Design review of a minibinder against a Theileria SfiI-subtelomeric related protein

The target was a putative SfiI-subtelomeric related protein family member from Theileria.

Target sequence: MLEEKLEYKAELVDGKPVLCCKFGNDKDWNNITNLRYDVEKLTFISLDNKKFTFSNCSNELKDLTFAIMFGCVCSEVIYKDQILWSYWVSPFCGYPIKLLFNLKNNTLALSFKQNKLIPLNINCYNSTNSDISGESINSVNTVNDMIDGIFEIENGFVEMIDKDGCVNTVETSLGLAWRREPDEPFPVSVIYQGNNRVIIVSRNQFITCTFNGVQWSRNTTKTL

Starting binder: MRRRRRFRFRPITVDKGGTEIVIFISEDISDRFIRRLRREIRRLPRKYGPDDLTEVIAQLLARL

Here is the predicted structure of the unmutated complex.
């Protein structure tokens, strides 16, 4: 009954989106932009193989979504050297007309004609997975490892452990949401509610992991 | 030579209020239970916000 609402607001400052939130009884807005994707780390590749950025595009902020409208044909989308989407890998919808950055949920999506949307996933692996080169490459996961345990979701994933699929860690674009303690059961389900709330479900308990805009916290609920 | 790891969870997607809820369920869970889970989710009141919805789903799953 006395639970405080989590409120968000966003504005453009010097052409860049700034996101602020208010927690519970806080009087002041907290700038949490650094807990979201950095738009300055997005790189787009034109059809003639030239790089461009959001500052080379028309853009707008509407509600809590920052939209980048492509002024030329975009064939690849890259974030911090990770290829998030490539026409050469996934040509089925043609070329995108804009990129949508939902600041509240910290999600990226490409928009195509007729309002077709393709969500983009950013790989947050903290371990090396080397079949060929020693580095994990998740930006083309529909080609290289799409079947082997990485699902296209709203910037989340489940880490597979090579002990028969036992899950020990869960990460989102906001970092490590949960790590299993040695005395905790392995989960039977993992629920992603966007990238900022994860519920780890096991027999007779679940652990709610919440990113409050600053850090992850967890709360265990025992059921019987 | 390396082998690709097998992912042993299957996804179920529910969209609530513009927020996508993705439920990964162990392959050990039967198709019958998954169909029951989908029915129970559809029965939940529309007034539930995403936070309440995910907690109810977690309660249902934890009772397995």
């Amino acid at each position: 009954m006395l639970e405080e609402k989590l409120e968000y607001k966003a504005e453009l400052v010097d052409g860049k989106p700034v996101l602020c939130c208010k927690f519970g009884n806080d009087k002041d807005w907290n700038n949490i932009t650094n807990l979201r994707y950095d738009v300055e780390k997005l790189t787009f590749i034109s059809l003639d193989n030239k790089k461009f950025t959001f500052s080379n595009c028309s853009n707008e902020l509407k509600d809590l979504t920052f939209a980048i409208m492509f002024g030329c044909v975009c064939s690849e989308v890259i974030y911090k050297d990770q290829i998030l989407w490539s026409y050469w890998v996934s040509p089925f919808c043609g070329y995108p007309i804009k990129l949508l950055f939902n600041l509240k949920n910290n999600t990226l999506a490409l928009s195509f004609k007729q309002n077709k949307l393709i969500p983009l996933n950013i790989n947050c692996y903290n371990s090396t997975n080397s079949d060929i080169s020693g580095e994990s490459i998740n930006s083309v996961n529909t080609v290289n490892d799409m079947i082997d345990g990485i699902f296209e979701i709203e910037n989340g994933f489940v880490e597979m452990i090579d002990k028969d699929g036992c899950v020990n860690t869960v990460e989102t674009s906001l970092g490590l949401a949960w790590r299993r303690e040695p005395d905790e059961p392995f989960p039977v389900s993992v629920i992603y509610q966007g990238n900022n709330r994860v519920i780890i479900v096991s027999r007779n308990q679940f652990i709610t992991c919440t990113f409050n805009g600053v850090q992850w916290s967890r709360n265990t609920t025992k059921t019987l | 030579m390396r082998r690709r790891r097998r992912f042993r969870f299957r996804p179920i997607t529910v969209d609530k209020g513009g927020t996508e809820i993705v439920i990964f369920i162990s392959e050990d869970i039967s198709d019958r239970f998954i169909r029951r889970l989908r029915r129970e989710i559809r029965r939940l009141p529309r007034k539930y916000g995403p936070d309440d919805l995910t907690e109810v789903i977690a309660q249902l799953l934890a009772r397995l």

All structures and outcomes here were predicted, and none came from measurement.

The first candidate, R4V/D51E, was expected to reduce affinity greatly. Asp51, in the binder's second helix, had hydrogen-bonded to target Gln193 and formed a salt bridge with target Arg197. Glutamate still lay against the arginine but made neither bond, suggesting that reach mattered as well as charge. Binder loop position 4 only grazed the target with either side chain.

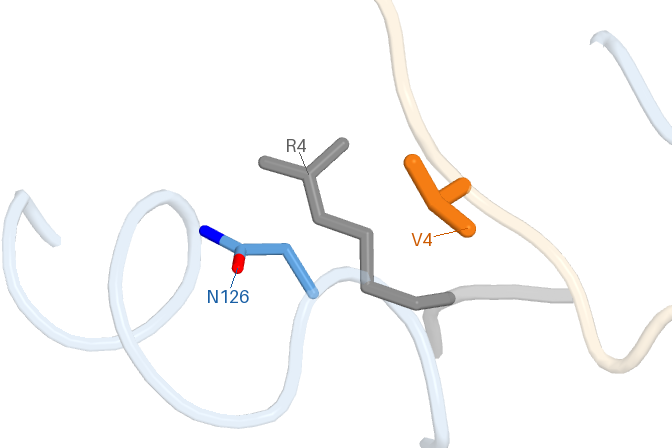
R4V near target Asn126, with the old side chain gray, the new one orange and target residues blue. These views use one predicted model apiece and draw its polar contacts as dashes; the text follows the consensus of the predictions, so the two can differ.

With R8G/A58F, the modelled interface deteriorated sharply. Binder loop residue 8 traded packing against target Gly165 for a backbone hydrogen bond to Asp162. In the second helix, Ala58 had sat against target Phe206, whereas phenylalanine reached Val201 and Thr223. The binder shifted and its Asp51 lost the bond to target Gln193, perhaps because the ring needed more room.

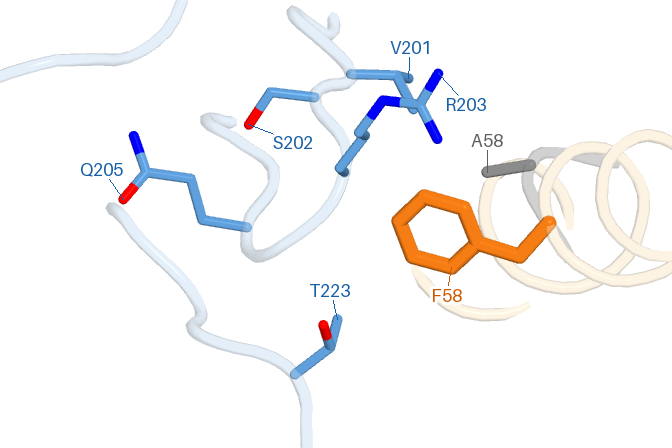
A58F among target Val201, Ser202, Arg203, Gln205 and Thr223.

The predicted effect of E55K/L64M was strongly negative. Reversing the charge at binder helix position 55 replaced a salt bridge to target Arg197 with a likely repulsion. At the binder's C-terminus, methionine lost the backbone hydrogen bond that Leu64 had made to target Arg203.

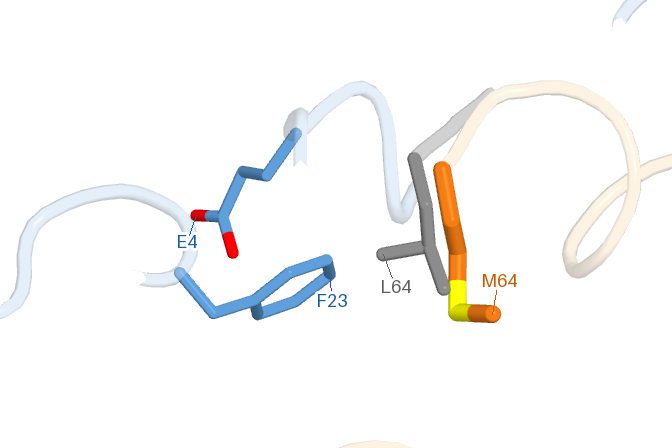
L64M beside target Glu4 and Phe23.

E20P/I23P made the modelled interface deteriorate severely, and the binder could not be placed reliably. In the parent's second strand, Glu20 had lain near the like-charged target Glu154, and Ile23 against target Ile191. Proline restricts the backbone and lacks an amide hydrogen, so two of them probably disrupted this strand's pairing with the target.

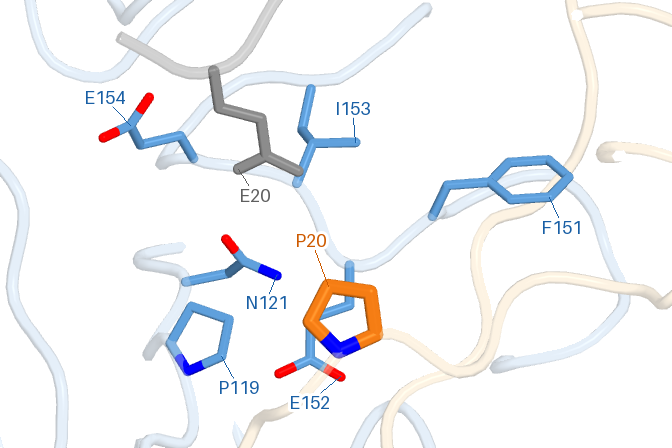
E20P laid onto the parent's pose, near target Phe151, Glu152, Ile153 and Glu154.

For R2L/L61K, a large reduction in affinity was expected. Binder loop position 2 had no stable contact before or after. Leu61 in the second helix had covered target Ile191, while lysine found no lasting partner and the binder moved. A charged group probably suited that nonpolar surface poorly.

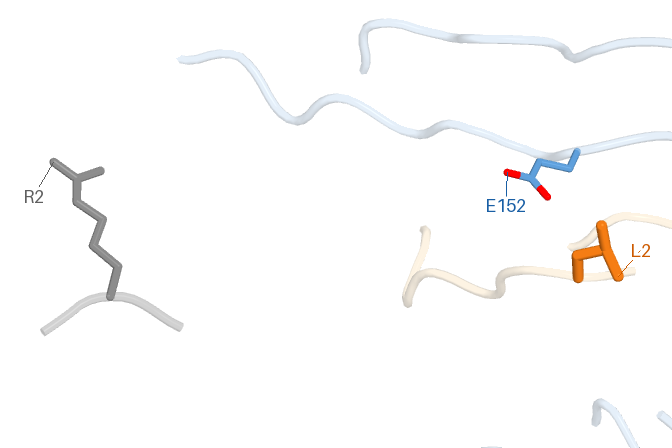
R2L shown with target Glu152.

R4M/A58F had a strongly negative predicted effect. No dependable pose emerged, so new contacts could not be assigned. Binder Arg4 had been peripheral, while Ala58 had rested on target Phe206. This second setback with phenylalanine supported the idea of crowding, although A58F was never tested alone.

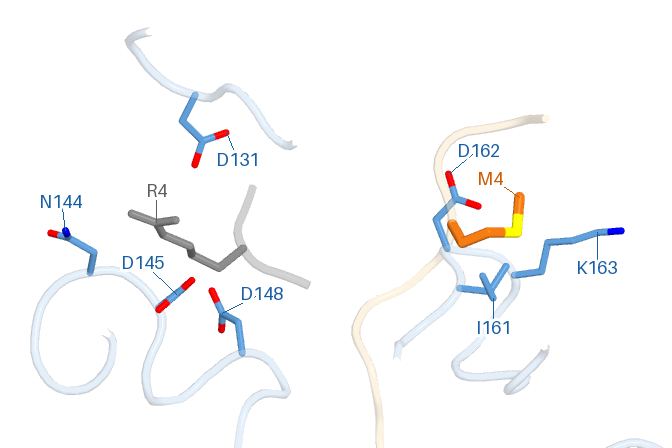
R4M laid onto the parent's pose, near target Asn144, Asp148 and Asp162.

With V22M/L61T, the modelled interface deteriorated. Binder strand residue 22 kept its backbone hydrogen bond with target Tyr192, but its side chain moved from that ring to Ile153. Binder residue 61 left target Ile191 for Val201 as the pose changed. The smaller, more polar threonine may have been a poor substitute for leucine.

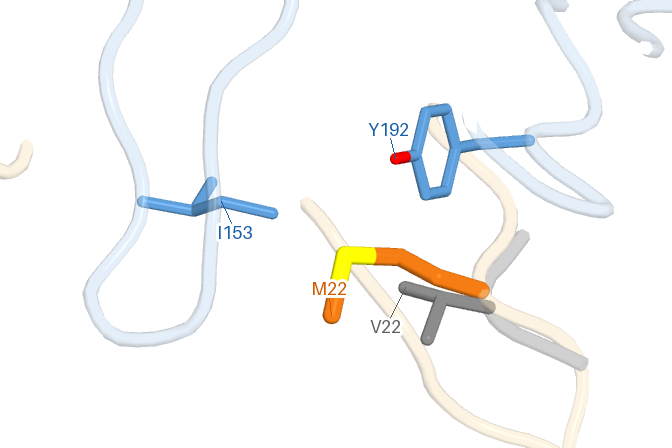
V22M with target Ile153 and Tyr192.

The next candidate, F7N/I23M, had a large negative predicted effect. Binder loop residue Phe7 had packed against target Gly149, Phe151 and Met160, whereas asparagine made only glancing contact with target Asp162 in a shifted pose. Binder strand residue 23 stayed on target Ile191 as methionine. Losing the ring from a nonpolar patch seemed the likelier cause, though neither mutation was tested alone.

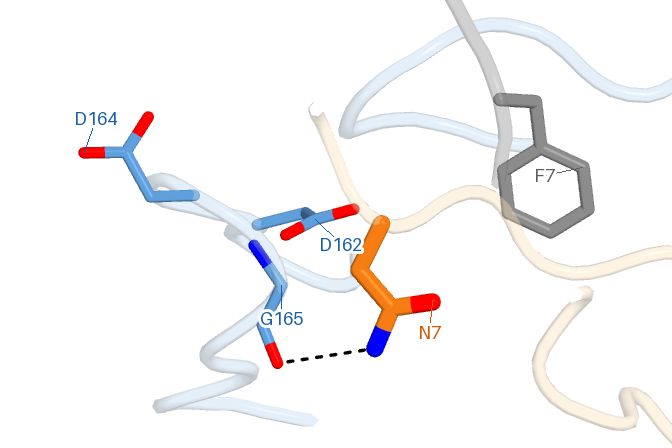
F7N near target Asp162, Asp164 and Gly165.

R8I/E55Q was expected to reduce affinity substantially. Binder residue 8 left target Gly165 and only brushed Met146, and the neighbouring binder Phe7 came off target Phe151. Neutral Gln55 packed against target Phe206 but could not keep the salt bridge to Arg197, a further hint that the binder's negative charge there was useful.

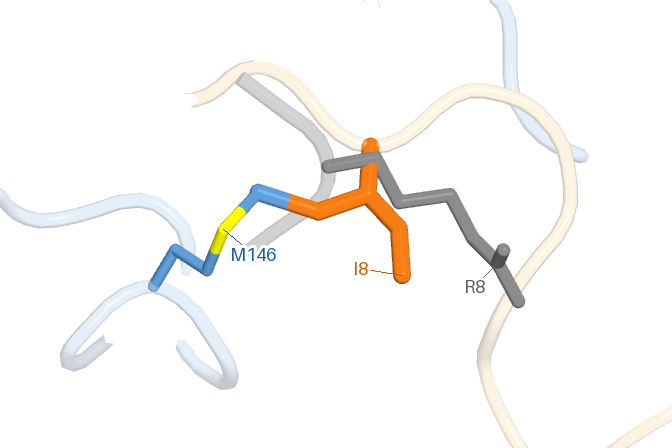
R8I near target Met146.

With S26E/D51N/Q59R, the modelled interface improved, and this candidate became the parent. Binder Asn51 gave up the salt bridge but hydrogen-bonded to both target Gln193 and Arg197, plausibly because its amide offered a donor and an acceptor at aspartate's length. Helix residue 59 still packed against target Phe206, and strand residue 26 still only skimmed target Val188. In the shifted pose, binder Phe7 and Phe9 gained contacts with target Asp162 and Val190 respectively, while binder Ala62 lost its backbone bond with target Asn204. No single mutation could be credited.

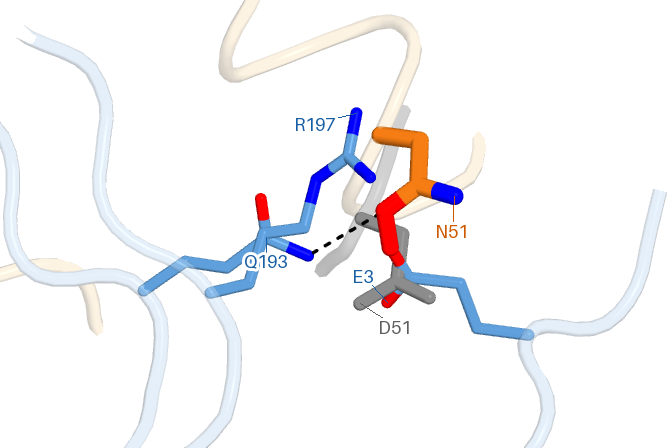
D51N with target Glu3, Gln193 and Arg197.

The following candidate, I21V/L64V, had a negative predicted effect relative to the new parent. Binder strand residue 21 went from glancing contact with target Ile191 and Tyr192 to packing against Gln193, and the terminal valine kept the backbone bond to target Arg203. These contacts did not explain the decline.

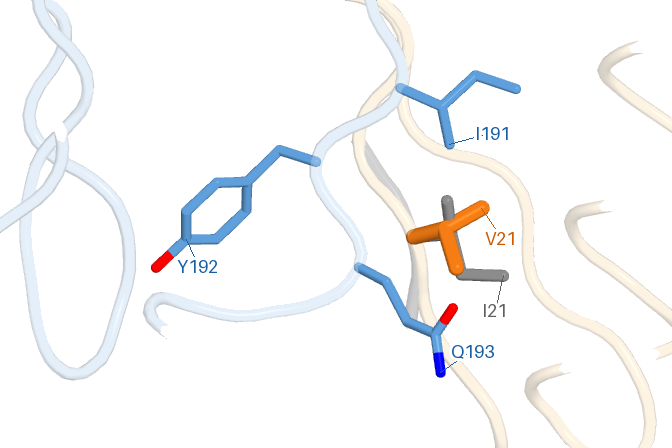
I21V beside target Ile191, Tyr192 and Gln193.

R4Q/L61H caused a marked deterioration of the modelled interface. Binder position 4 had no persistent contact either way. Leu61 had packed against target Ser189 and Ile191, but histidine hardly reached Val188, and binder Asn51 lost its bond to target Gln193 as the pose moved. Like lysine and threonine, histidine seemed unable to replace leucine's hydrophobic contact.

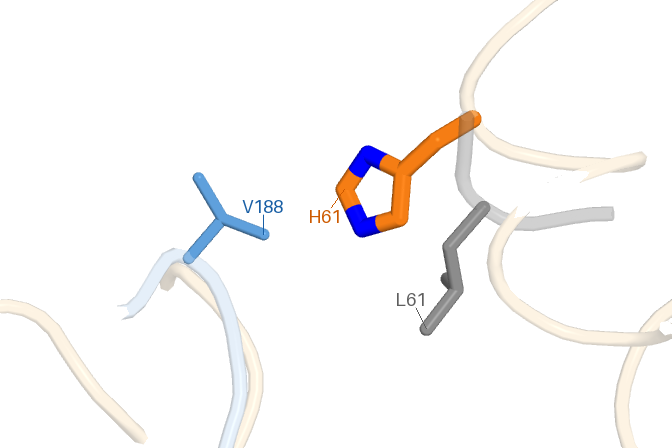
L61H near target Val188.

F7H/I21E/R59F was expected to reduce affinity steeply, and it left the binder's placement uncertain. Binder loop residue Phe7 had occupied a largely nonpolar patch including target Ile147, Phe151 and Met160, which histidine, like asparagine, may have suited less well. The other mutations put a charge near target Ile191 and a ring where binder Arg59 had met target Phe206, and either could have contributed.

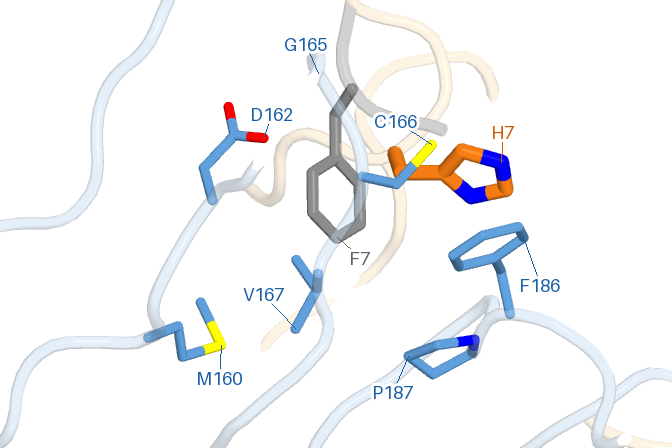
F7H with target Met160, Asp162, Val167 and Phe186.

F24L/D28S was expected to enhance affinity, and both mutations were carried forward. Binder Leu24 kept the strand's backbone bonds to target Ser189 and Val190. Its side chain stayed on target Ile153 and Val190, left Phe151, Val158 and Met160, and picked up Tyr192. In the following binder loop, Asp28 had lacked a stable partner, whereas serine hydrogen-bonded to target Asn34.

The binder also shifted, and its Ser30 bonded to target Asn30. In its first helix, Phe33 met target Leu6 and Glu40 formed a salt bridge with target Lys5. This broader footprint probably outweighed some lost packing at binder Phe7 and Phe9, though the roles of the two mutations could not be separated.

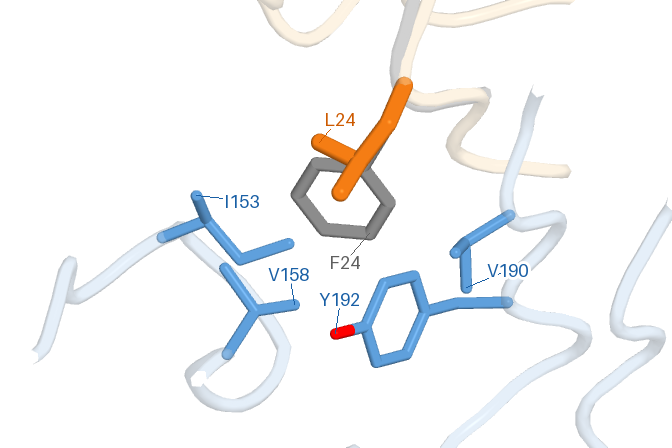
F24L among target Ile153, Val158, Val190 and Tyr192.

For R8G/V22I, the predicted effect was strongly negative. Binder Ile22 kept the backbone bond with target Tyr192 and added packing against it and Phe92, but Gly8 lost the contact with target Gly165. Binder Leu44 and Val56 also came away from target Leu2. Glycine may have loosened a loop that helped position the binder.

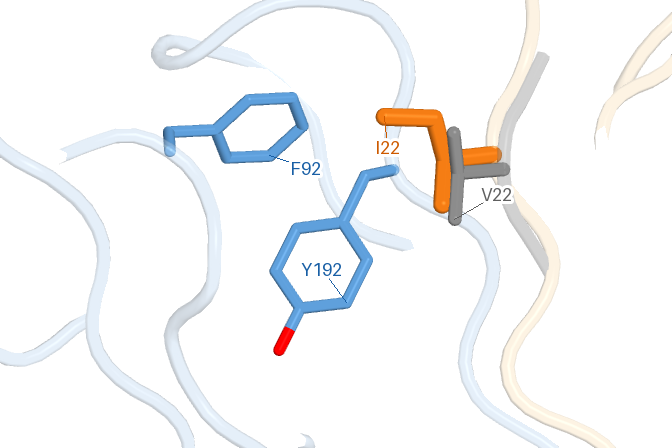
V22I with target Phe92 and Tyr192.

F9W/I23V/E27P made the modelled interface deteriorate. In the binder's first strand, tryptophan kept phenylalanine's contacts with target Val167 and Val188 and added Ser189 and Val190. Binder residue 23 stayed on target Ile191, and loop residue 27 remained unengaged. However, the shifted binder lost its Phe7 contact with target Phe151, its Ser28 bond to target Asn34 and its Ser30 backbone bond to target Asn30. The extra local packing apparently did not compensate.

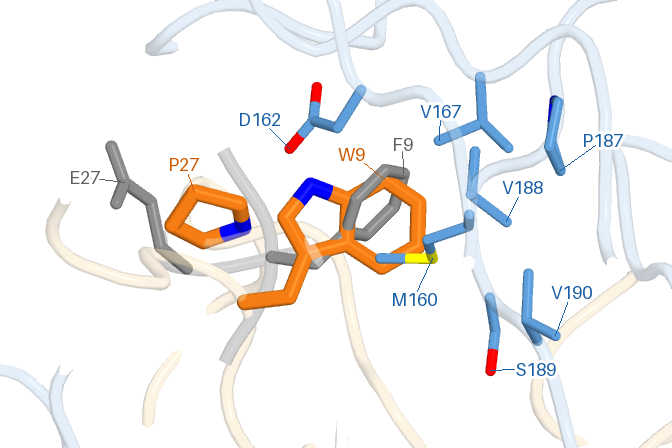
F9W and E27P, shown with target residues including Val167, Val188, Ser189 and Val190.

V22I/I29F/L64Q was expected to reduce affinity. Binder residue 22 kept its backbone pairing. Loop residue 29 moved from the fringe of target Asn30, Ile32 and Leu35 onto Val188, and the flanking binder serines lost hydrogen bonds, as though the ring had drawn the loop aside. Binder Gln64 lost leucine's packing against target Leu6 and its backbone bonds to Arg36 and Arg203.

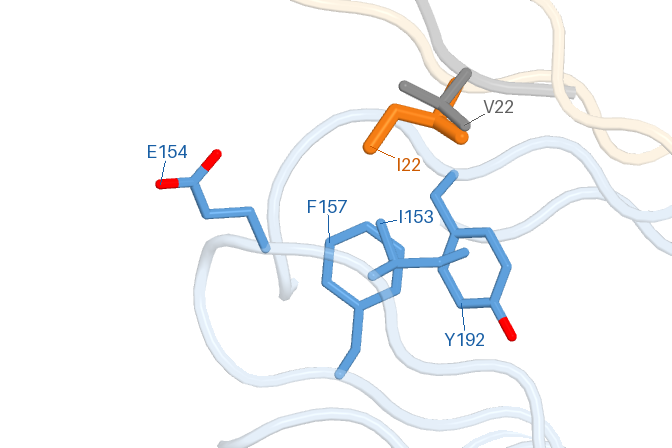
V22I near target Ile153, Glu154, Phe157 and Tyr192.

The best design overall carried F24L/S26E/D28S/D51N/Q59R, and its confidently modelled interface was greatly improved over the start.

Final binder: MRRRRRFRFRPITVDKGGTEIVILIEESISDRFIRRLRREIRRLPRKYGPNDLTEVIARLLARL

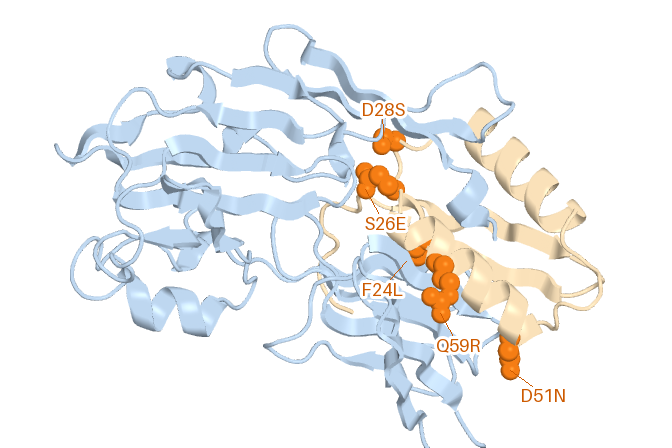
The final complex, with the target pale blue, the binder pale orange and the mutated side chains as orange spheres.

The predictions favored a binder that paired the backbone of residues 22 and 24 with target Tyr192, Val190 and Ser189, and surrounded that pairing with hydrophobic side chains. Binder Phe7 covered the target's Phe151 and Met160 patch, Phe9 met target Val167 and Val188, and Leu24 sat on target Ile153. Binder Ile23, Thr54, Ile57 and Leu61 gathered around target Ile191. In the second helix, the favored pattern was a short hydrogen-bonding residue at 51 for target Gln193 and Arg197, an acid at 55 for that same arginine, and a small residue at 58 against target Phe206.

The best model also reached the target's N-terminal region. Binder serines 28 and 30 bonded to target Asn34 and Asn30, while binder Phe33, Leu37, Leu60 and Leu64 covered the surface around target Leu6 and Phe23. Binder Arg32, Arg36 and Glu40 complemented the charges of target Asp28, Asp26 and Lys5.

Because mutations always came in groups, these preferences remained inferences. The predictions argued against prolines in the binder's pairing strand, polar replacements for its Phe7 or Leu61, a bulky ring at 58, loss of the acid at 55, and replacing its Arg8 or Leu64. They also tended to disfavor extra local packing when it came at the expense of contacts elsewhere.